Engineer: The target is a transcriptional regulator from Comamonadaceae: MNTPHRAQPLDQVAYAIEIVGGAAALARSLNVTTQAVCFWRDGKRRLPESLGARIESATGGRVTRQSLWPDTWKEVWPELIPGTDKHPPALDQKAQAAIKNEVVEAAHA

The starting nanobody, numbered sequentially like the target, is: QVQLQESGGGLVQAGGSLRLSCAASGSISSNNPMGWYRQAPGKQREFVAISQVGGTNYAGSVKGRFTISRDNAKNTVYLQMNSLEPEDTAVYYCNVFKRRTLYWGQGTQVTVSA

Structure prediction before any mutation:
């Protein structure tokens, strides 16, 4: 399996930058450097999934976790799959958080 | 390099429906986000709906009443507006994002009478 989607995430970061009014503005929203935002936009560094919800919030839902990672978002955020709104037990909340952290950590590696 | 032409606006009674169209000229693909915004007199332009890779999304005030759809063969996006309220009165603008640039249409007036 070797389907790179760098063009799609790159386009979506550029779109987020346009929506919020600049790379510096997005960087402030995310509490990261402007250089990091530009590296993500330009494909020089992989965008961490941990920032996905914050980018979604900063853009008012115009850029989403699904649009940033169209091939993998279901693995990272299975709760966003339509028709999966079943309330897990409290123990499953911990397991779900651990799964999300594993996927995010692996993506950074 | 992208030109957008909105159509379908008009006057409608509260509770009624309208369907807006926005045709894009020029080279776009299904991966270029296309959306609808609106601006009421004296207010800031606000997001309404977006269609892009990964799906669609809506402003909270229109969710459940408005539906965006897309015909990629015609480079056209539609906004089906149901259960219209006077608060939906605005100029509606289409846009598309391509190569780091937002392109906007000229807008179409929607007026919802009580």
């Amino acid at each position: 399996m070797n389907t790179p989607h760098r063009a799609q995430p790159l386009d979506q970061v550029a779109y987020a930058i346009e929506i919020v009014g600049g790379a510096a503005a997005l960087a402030r929203s995310l509490n990261v450097t402007t250089q990091a935002v530009c590296f993500w936009r330009d494909g020089k560094r992989r965008l961490p999934e941990s920032l996905g919800a914050r980018i979604e919030s900063a853009t008012g839902g115009r850029v989403t976790r699904q649009s940033l990672w169209p091939d993998t978002w279901k693995e990272v955020w299975p709760e966003l799959i339509p028709g999966t709104d079943k309330h897990p037990p409290a123990l499953d909340q911990k397991a779900q958080a651990a799964i999300k952290n594993e996927v995010v950590e692996a993506a950074h590696a | 390099q992208v030109q957008l032409q909105e159509s379908g606006g008009g006057l409608v009674q509260a509770g009624g429906s309208l369907r807006l169209s926005c045709a894009a000229s020029g080279s776009i693909s299904s991966n270029n986000p296309m959306g609808w915004y609106r601006q009421a007199p004296g207010k800031q332009r606000e997001f309404v709906a977006i269609s892009q890779v990964g799906g669609t999304n809506y402003a909270g005030s229109v969710k459940g009443r408005f539906t965006i759809s897309r015909d990629n063969a015609k480079n056209t996006v539609y906004l089906q507006m149901n259960s219209l309220e006077p608060e939906d009165t605005a100029v509606y603008y289409c846009n598309v994002f391509k190569r780091r640039t937002l392109y906007w249409g000229q807008g179409t007036q929607v007026t919802v009478s009580a």

Analyst: All structures and outcomes here come from computed predictions, not measured affinities.

Engineer: What does Q52Y do? The binder's Gln52, in CDR2, hydrogen-bonds to the target's Gln12 and Arg62 backbone and touches Ser67.

Analyst: The predicted effect is strongly negative, and no reliable pose emerges. A bulky ring probably cannot reproduce the amide's two hydrogen bonds.

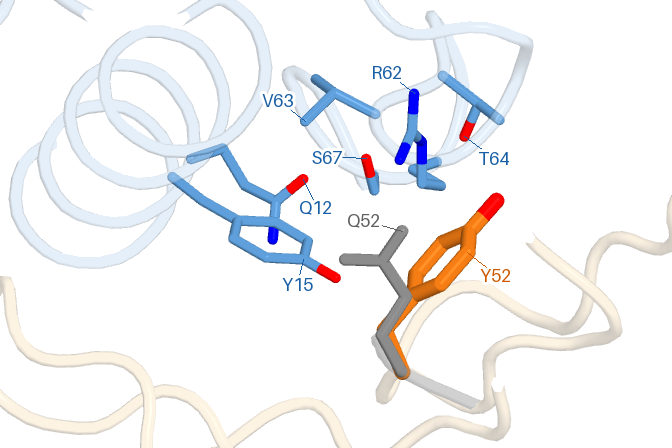
Q52Y overlaid on the earlier pose near target Gln12 and Arg62, with the old side chain gray, the new one orange and target residues blue. In every panel, a dashed line is a polar contact in that particular model; the description keeps to bonds found in a majority of the models.

Engineer: What about P33A, I50F and L102D on the starting design? CDR1's Pro33 touches target Tyr15, CDR2's Ile50 touches Tyr15 and Arg62, and CDR3's Leu102 touches Glu18.

Analyst: Together they have a large negative predicted effect. The binder's placement becomes uncertain, and with three nonpolar contacts altered, no single mutation can be blamed.

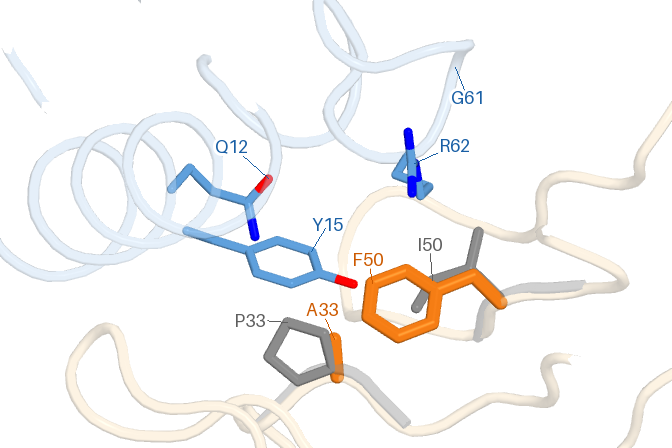
I50F and P33A overlaid on the earlier pose near target Tyr15 and Arg62.

Engineer: And N31L, F97H and L102Y? CDR1's Asn31 has no steady partner, CDR3's Phe97 lies against the target's helical Ala14, Tyr15 and Glu18, and Leu102 meets Glu18.

Analyst: Strongly negative in the prediction, with no dependable pose. Histidine may be too polar for that patch, but the other mutations could matter as much.

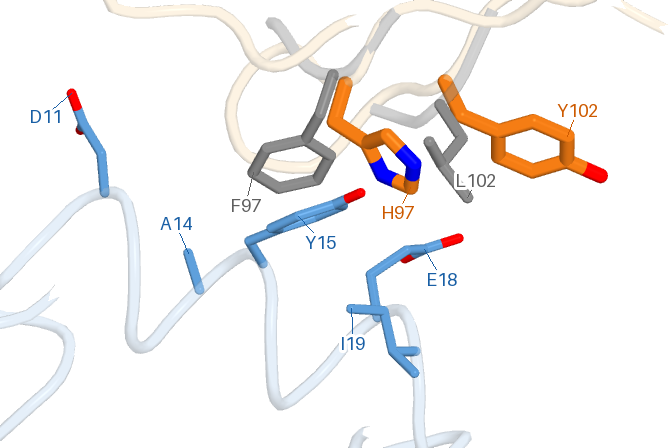
F97H and L102Y overlaid on the earlier pose near target Ala14, Tyr15 and Glu18.

Engineer: How about Q52T with R100W? Gln52 makes its two hydrogen bonds, while CDR3's Arg100 salt-bridges target Asp42 and touches the like-charged Arg41.

Analyst: The predicted effect is sharply negative, leaving the pose unresolved. Threonine may be too short and tryptophan cannot form a salt bridge, so either could contribute.

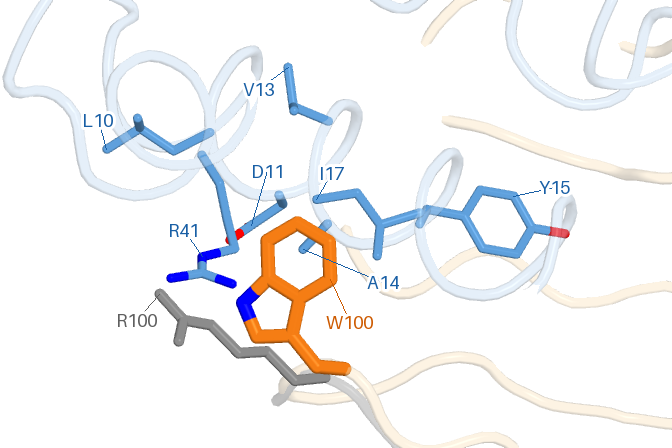
R100W overlaid on the earlier pose near target Leu10, Ala14 and Arg41.

Engineer: Suppose we pair Q52A with F97Y, changing the amide beside target Gln12 and the ring against Tyr15.

Analyst: That pair has a large negative predicted effect and no trustworthy pose. Alanine's side chain cannot hydrogen-bond, a plausible cause, though this design doesn't separate the mutations.

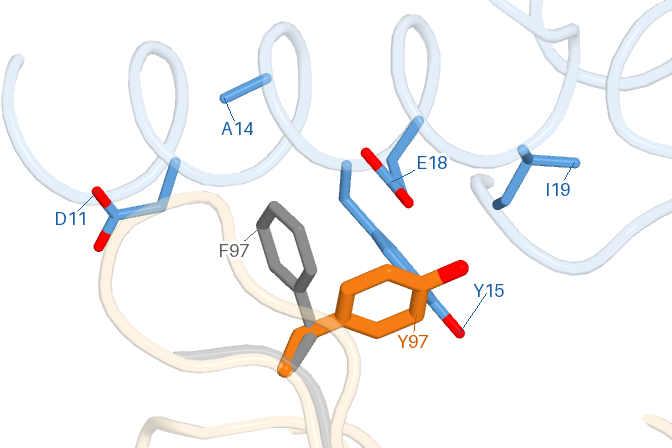
F97Y overlaid on the earlier pose near target Ala14, Tyr15 and Glu18.

Engineer: What of Q52Y with G54Y? Besides hydrogen-bonding Gln52, this replaces CDR2's Gly54, which only grazes target Gln66 and Ser67.

Analyst: The prediction is strongly negative, without a settled pose. Q52Y does this alone, so we learn only that G54Y doesn't rescue it.

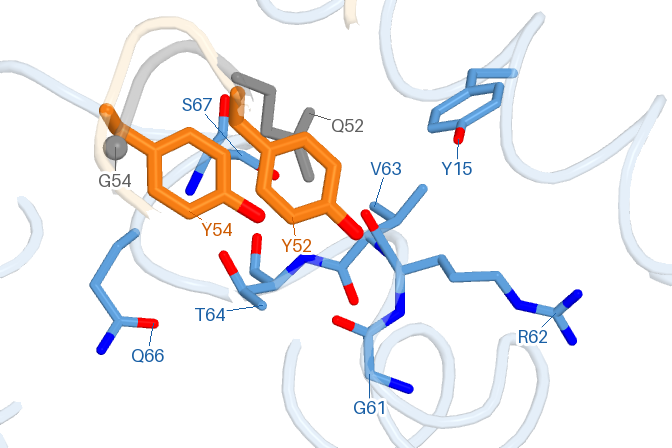
Q52Y and G54Y overlaid on the earlier pose near target Arg62, Gln66 and Ser67.

Engineer: Take R100Y alone, replacing the arginine beside target Arg41 and Asp42.

Analyst: The predicted effect is negative, though the binder keeps a pose. Tyr100 rests against target Ala14 and Arg41. Losing the Asp42 salt bridge may outweigh relief from the neighboring positive charge.

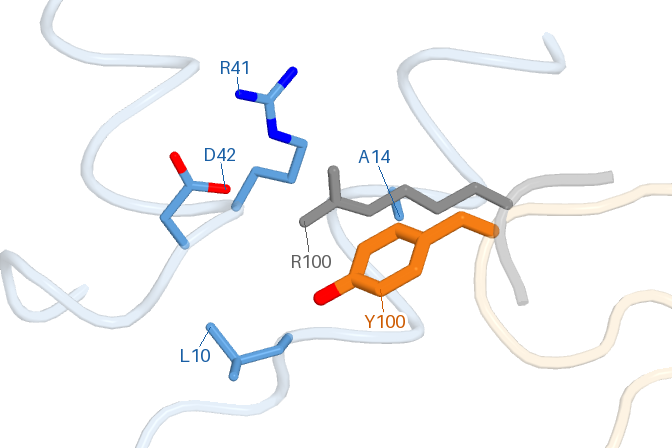
R100Y near target Ala14, Arg41 and Asp42.

Engineer: And L102D by itself, where leucine touches target Glu18?

Analyst: Its predicted effect is heavily negative, and the pose becomes uncertain. Aspartate likely repels Glu18 while giving up nonpolar contact. This mutation could alone account for the earlier triple containing it.

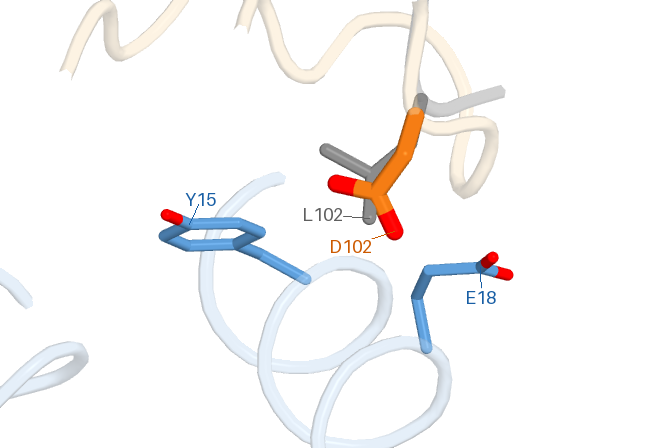
L102D overlaid on the earlier pose near target Tyr15 and Glu18.

Engineer: What about N31Y and Q52F? Asn31 lacks a steady contact, whereas Gln52 links target Gln12 and Arg62.

Analyst: A large negative effect is predicted, with no reliable placement. Phenylalanine cannot supply those hydrogen bonds, which fits the Q52Y result, but N31Y isn't isolated.

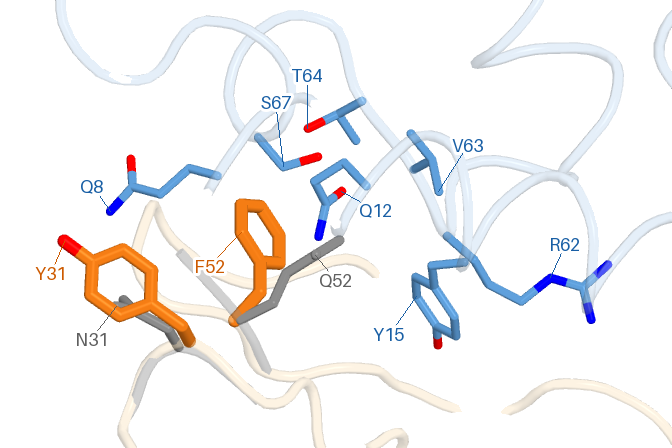
Q52F and N31Y overlaid on the earlier pose near target Gln12 and Arg62.

Engineer: How do G54Y and L102E fare? Gly54 brushes target Gln66 and Ser67, and Leu102 touches Glu18.

Analyst: Their predicted effect is strongly negative, and no clear pose forms. An acid beside Glu18 is again suspect, although replacing flexible glycine could also hurt.

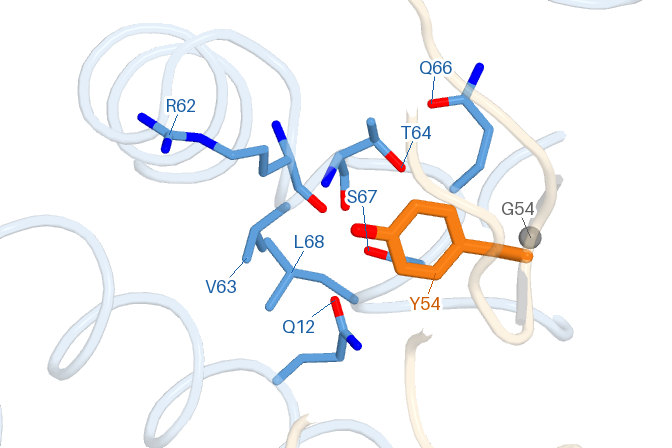
G54Y overlaid on the earlier pose near target Gln66 and Ser67.

Engineer: Consider N57S with F97I. CDR2's Asn57 hydrogen-bonds to the backbone of Gly61 in a target loop, and Phe97 covers Ala14, Tyr15 and Glu18.

Analyst: The prediction turns sharply negative, with the pose in doubt. Serine may not reach the loop, or branched isoleucine may fit the helix poorly.

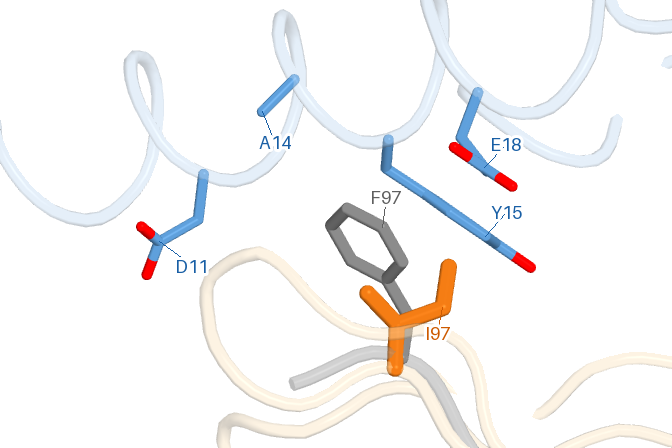
F97I overlaid on the earlier pose near target Ala14, Tyr15 and Glu18.

Engineer: What does F97L alone do against those same helix residues?

Analyst: It has a large negative predicted effect and yields no dependable pose. Leucine is hydrophobic too, so shape or reach seems to matter here.

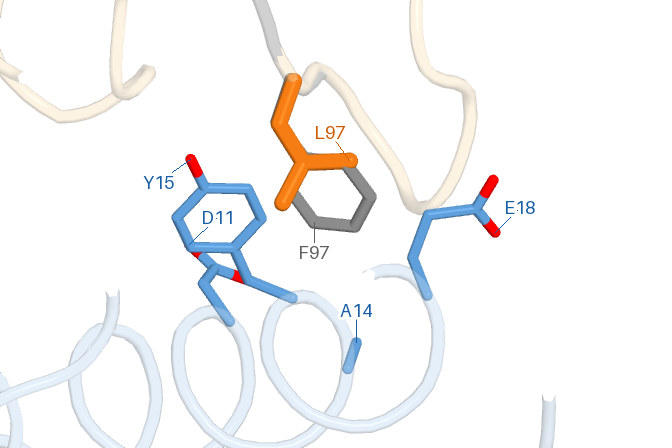
F97L overlaid on the earlier pose near target Ala14, Tyr15 and Glu18.

Engineer: And F97Y alone, adding a hydroxyl to the ring against target Tyr15?

Analyst: The predicted effect is positive, making this the best design so far. Tyr97 touches target Asp11 and Tyr15 and hydrogen-bonds to their backbone, probably anchoring the ring. The binder's Val53 gains a backbone hydrogen bond to target Thr64 and contact with Gln66. Arg100 trades target Arg41 and Asp42 for Leu10, so its salt bridge is evidently dispensable here. This also implicates Q52A in the earlier pairing.

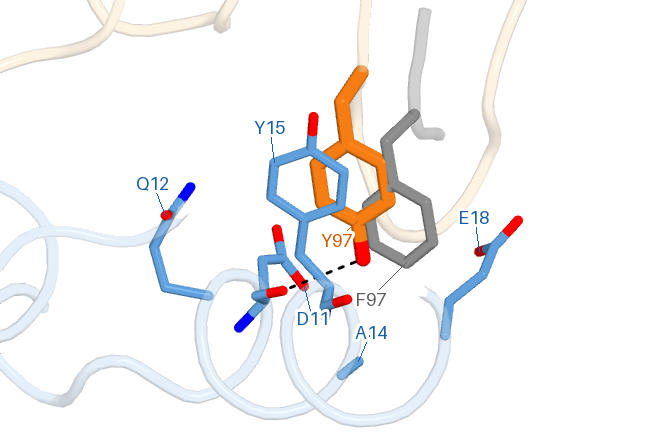
F97Y near target Asp11, Ala14 and Tyr15.

Engineer: Keeping that design, what about Q52N and Y97M? Gln52 retains both hydrogen bonds and touches target Thr64, while Tyr97 engages Asp11 and Tyr15.

Analyst: Together they are positive in the prediction, and both carry forward. The pose shifts. Asn52 preserves both hydrogen bonds, and Met97 lies against target Asp11, Ala14 and Tyr15. The binder's Asn32 and Arg99 backbone gain hydrogen bonds to target Asp11, and framework Tyr37 gains one to Tyr15. Val53 loses target Thr64 and Gln66, and Arg100 loses a contact with Asp11. Flexible methionine may fit where branched leucine doesn't, but neither mutation earns separate credit.

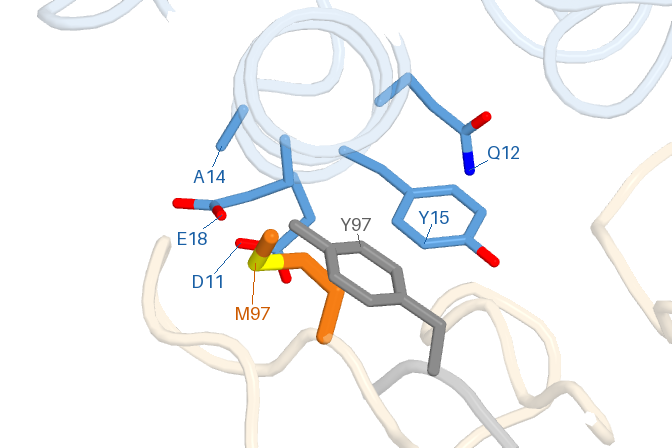
Y97M near target Asp11, Ala14 and Tyr15.

Engineer: On that background, what of I50V, V53S and G55I in CDR2? Ile50 touches target Tyr15 and Arg62, Val53 touches Ser67, and Gly55 has no steady partner.

Analyst: The trio's predicted effect is positive, giving a new best design so far. Val50 and Ser53 keep those contacts, and Ile55 reaches target Thr64 and Gln66, though binder Tyr37 loses its bond to Tyr15. Isoleucine's added surface may explain the gain, but it isn't tested alone.

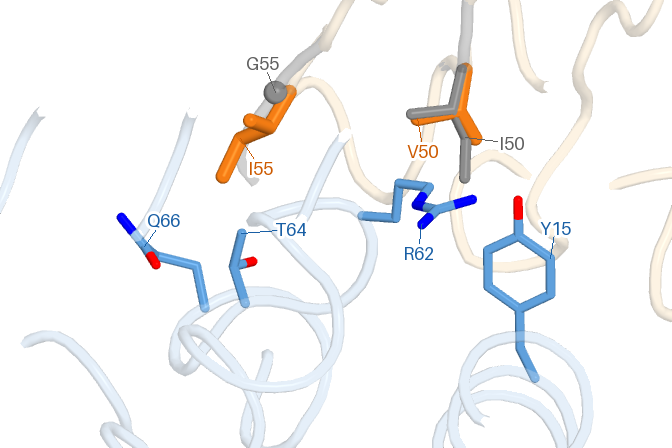
I50V and G55I near target Tyr15, Arg62, Thr64 and Gln66, with the old binder overlaid on the new pose.

Engineer: What if we add N31R and R99Q? The backbones of binder Asn31 and Arg99 hydrogen-bond to target Gln12 and Asp11, respectively.

Analyst: The predicted effect is essentially neutral, so neither is kept. Both bonds survive, as backbone bonds often do. Arg31 also touches target Pro70 and salt-bridges Asp71, but these contacts bring no apparent net gain.

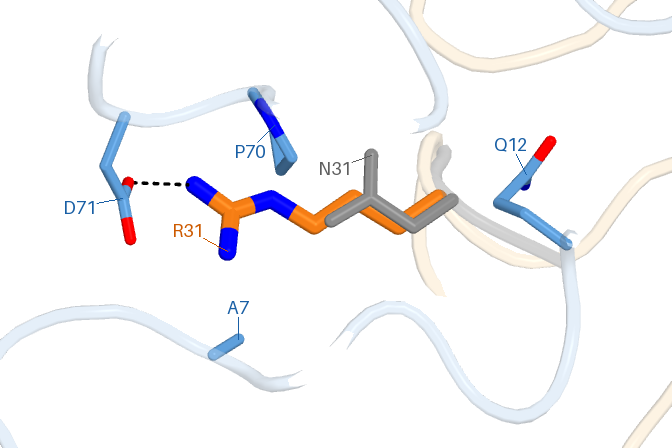
N31R near target Gln12, Pro70 and Asp71.

Engineer: How about N32R, V50L and L102V? Asn32 hydrogen-bonds to target Asp11, Val50 touches Tyr15 and Arg62, and Leu102 touches Tyr15 and Glu18.

Analyst: Against the best design so far, the predicted effect is strongly negative, with no reliable pose. Reshaping the side chains around target Tyr15 may spoil the fit, or arginine may crowd Asp11.

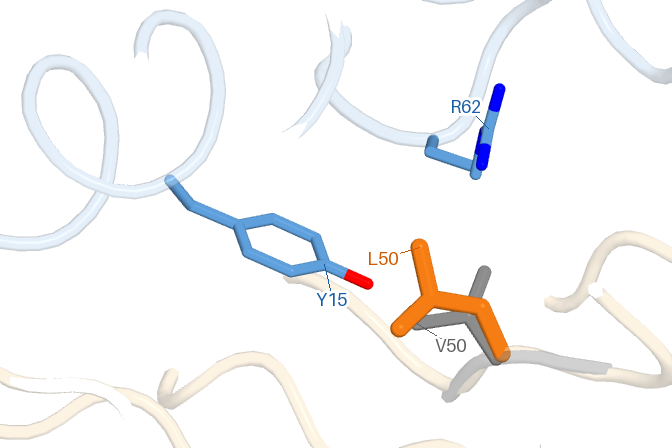
V50L overlaid on the earlier pose near target Tyr15 and Arg62.

Engineer: And S53D, where serine touches target Ser67?

Analyst: That comes out negative in the prediction. Asp53 still touches Ser67, while binder Arg100 loses contact with target Arg41. The contacts don't clearly explain this, though burying a charge could be costly.

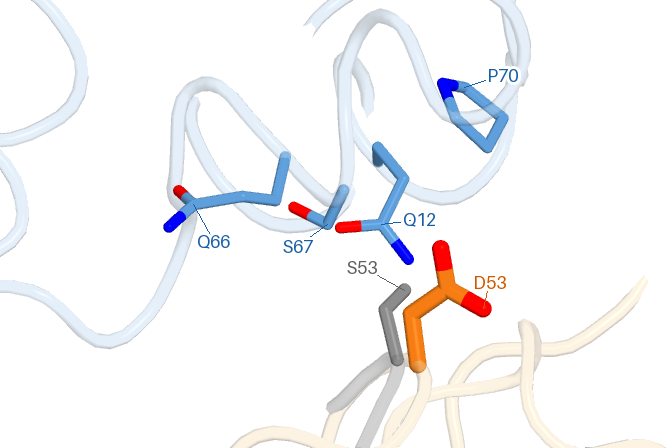
S53D near target Gln66 and Ser67.

Engineer: Which design is best overall?

Analyst: The one carrying I50V, Q52N, V53S, G55I and F97M. Its modelled interface is confident, and its predicted effect relative to the start is strongly positive: QVQLQESGGGLVQAGGSLRLSCAASGSISSNNPMGWYRQAPGKQREFVAVSNSGITNYAGSVKGRFTISRDNAKNTVYLQMNSLEPEDTAVYYCNVMKRRTLYWGQGTQVTVSA

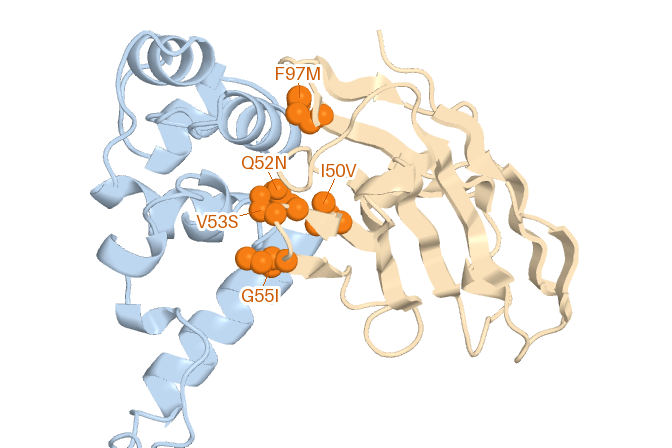
The final complex, with the target pale blue, the binder pale orange and side chains differing from the start as orange spheres.

Engineer: What does this target want from a binder?

Analyst: The predictions favor nonpolar side chains around the target's Tyr15: binder Pro33, Val50, Met97 and Leu102. Position 97 accepts methionine or tyrosine, with tyrosine beating phenylalanine. They also favor an amide at binder position 52, linking target Gln12 to the Arg62 backbone.

Around that core, binder Asn32 and the backbones of Arg99 and Arg100 hydrogen-bond to target Asp11. Framework Tyr37 and Phe47 hold target Arg62, Asn57 bonds to the Gly60 and Gly61 backbone, and Ile55 covers Thr64 and Gln66. Arg100, which salt-bridges target Asp42 again in this design, is preferred to tyrosine.

In the binder, the predictions argue against aromatic rings at 52, leucine at 97, aspartate at 53, and an acid at 102 beside the target's Glu18.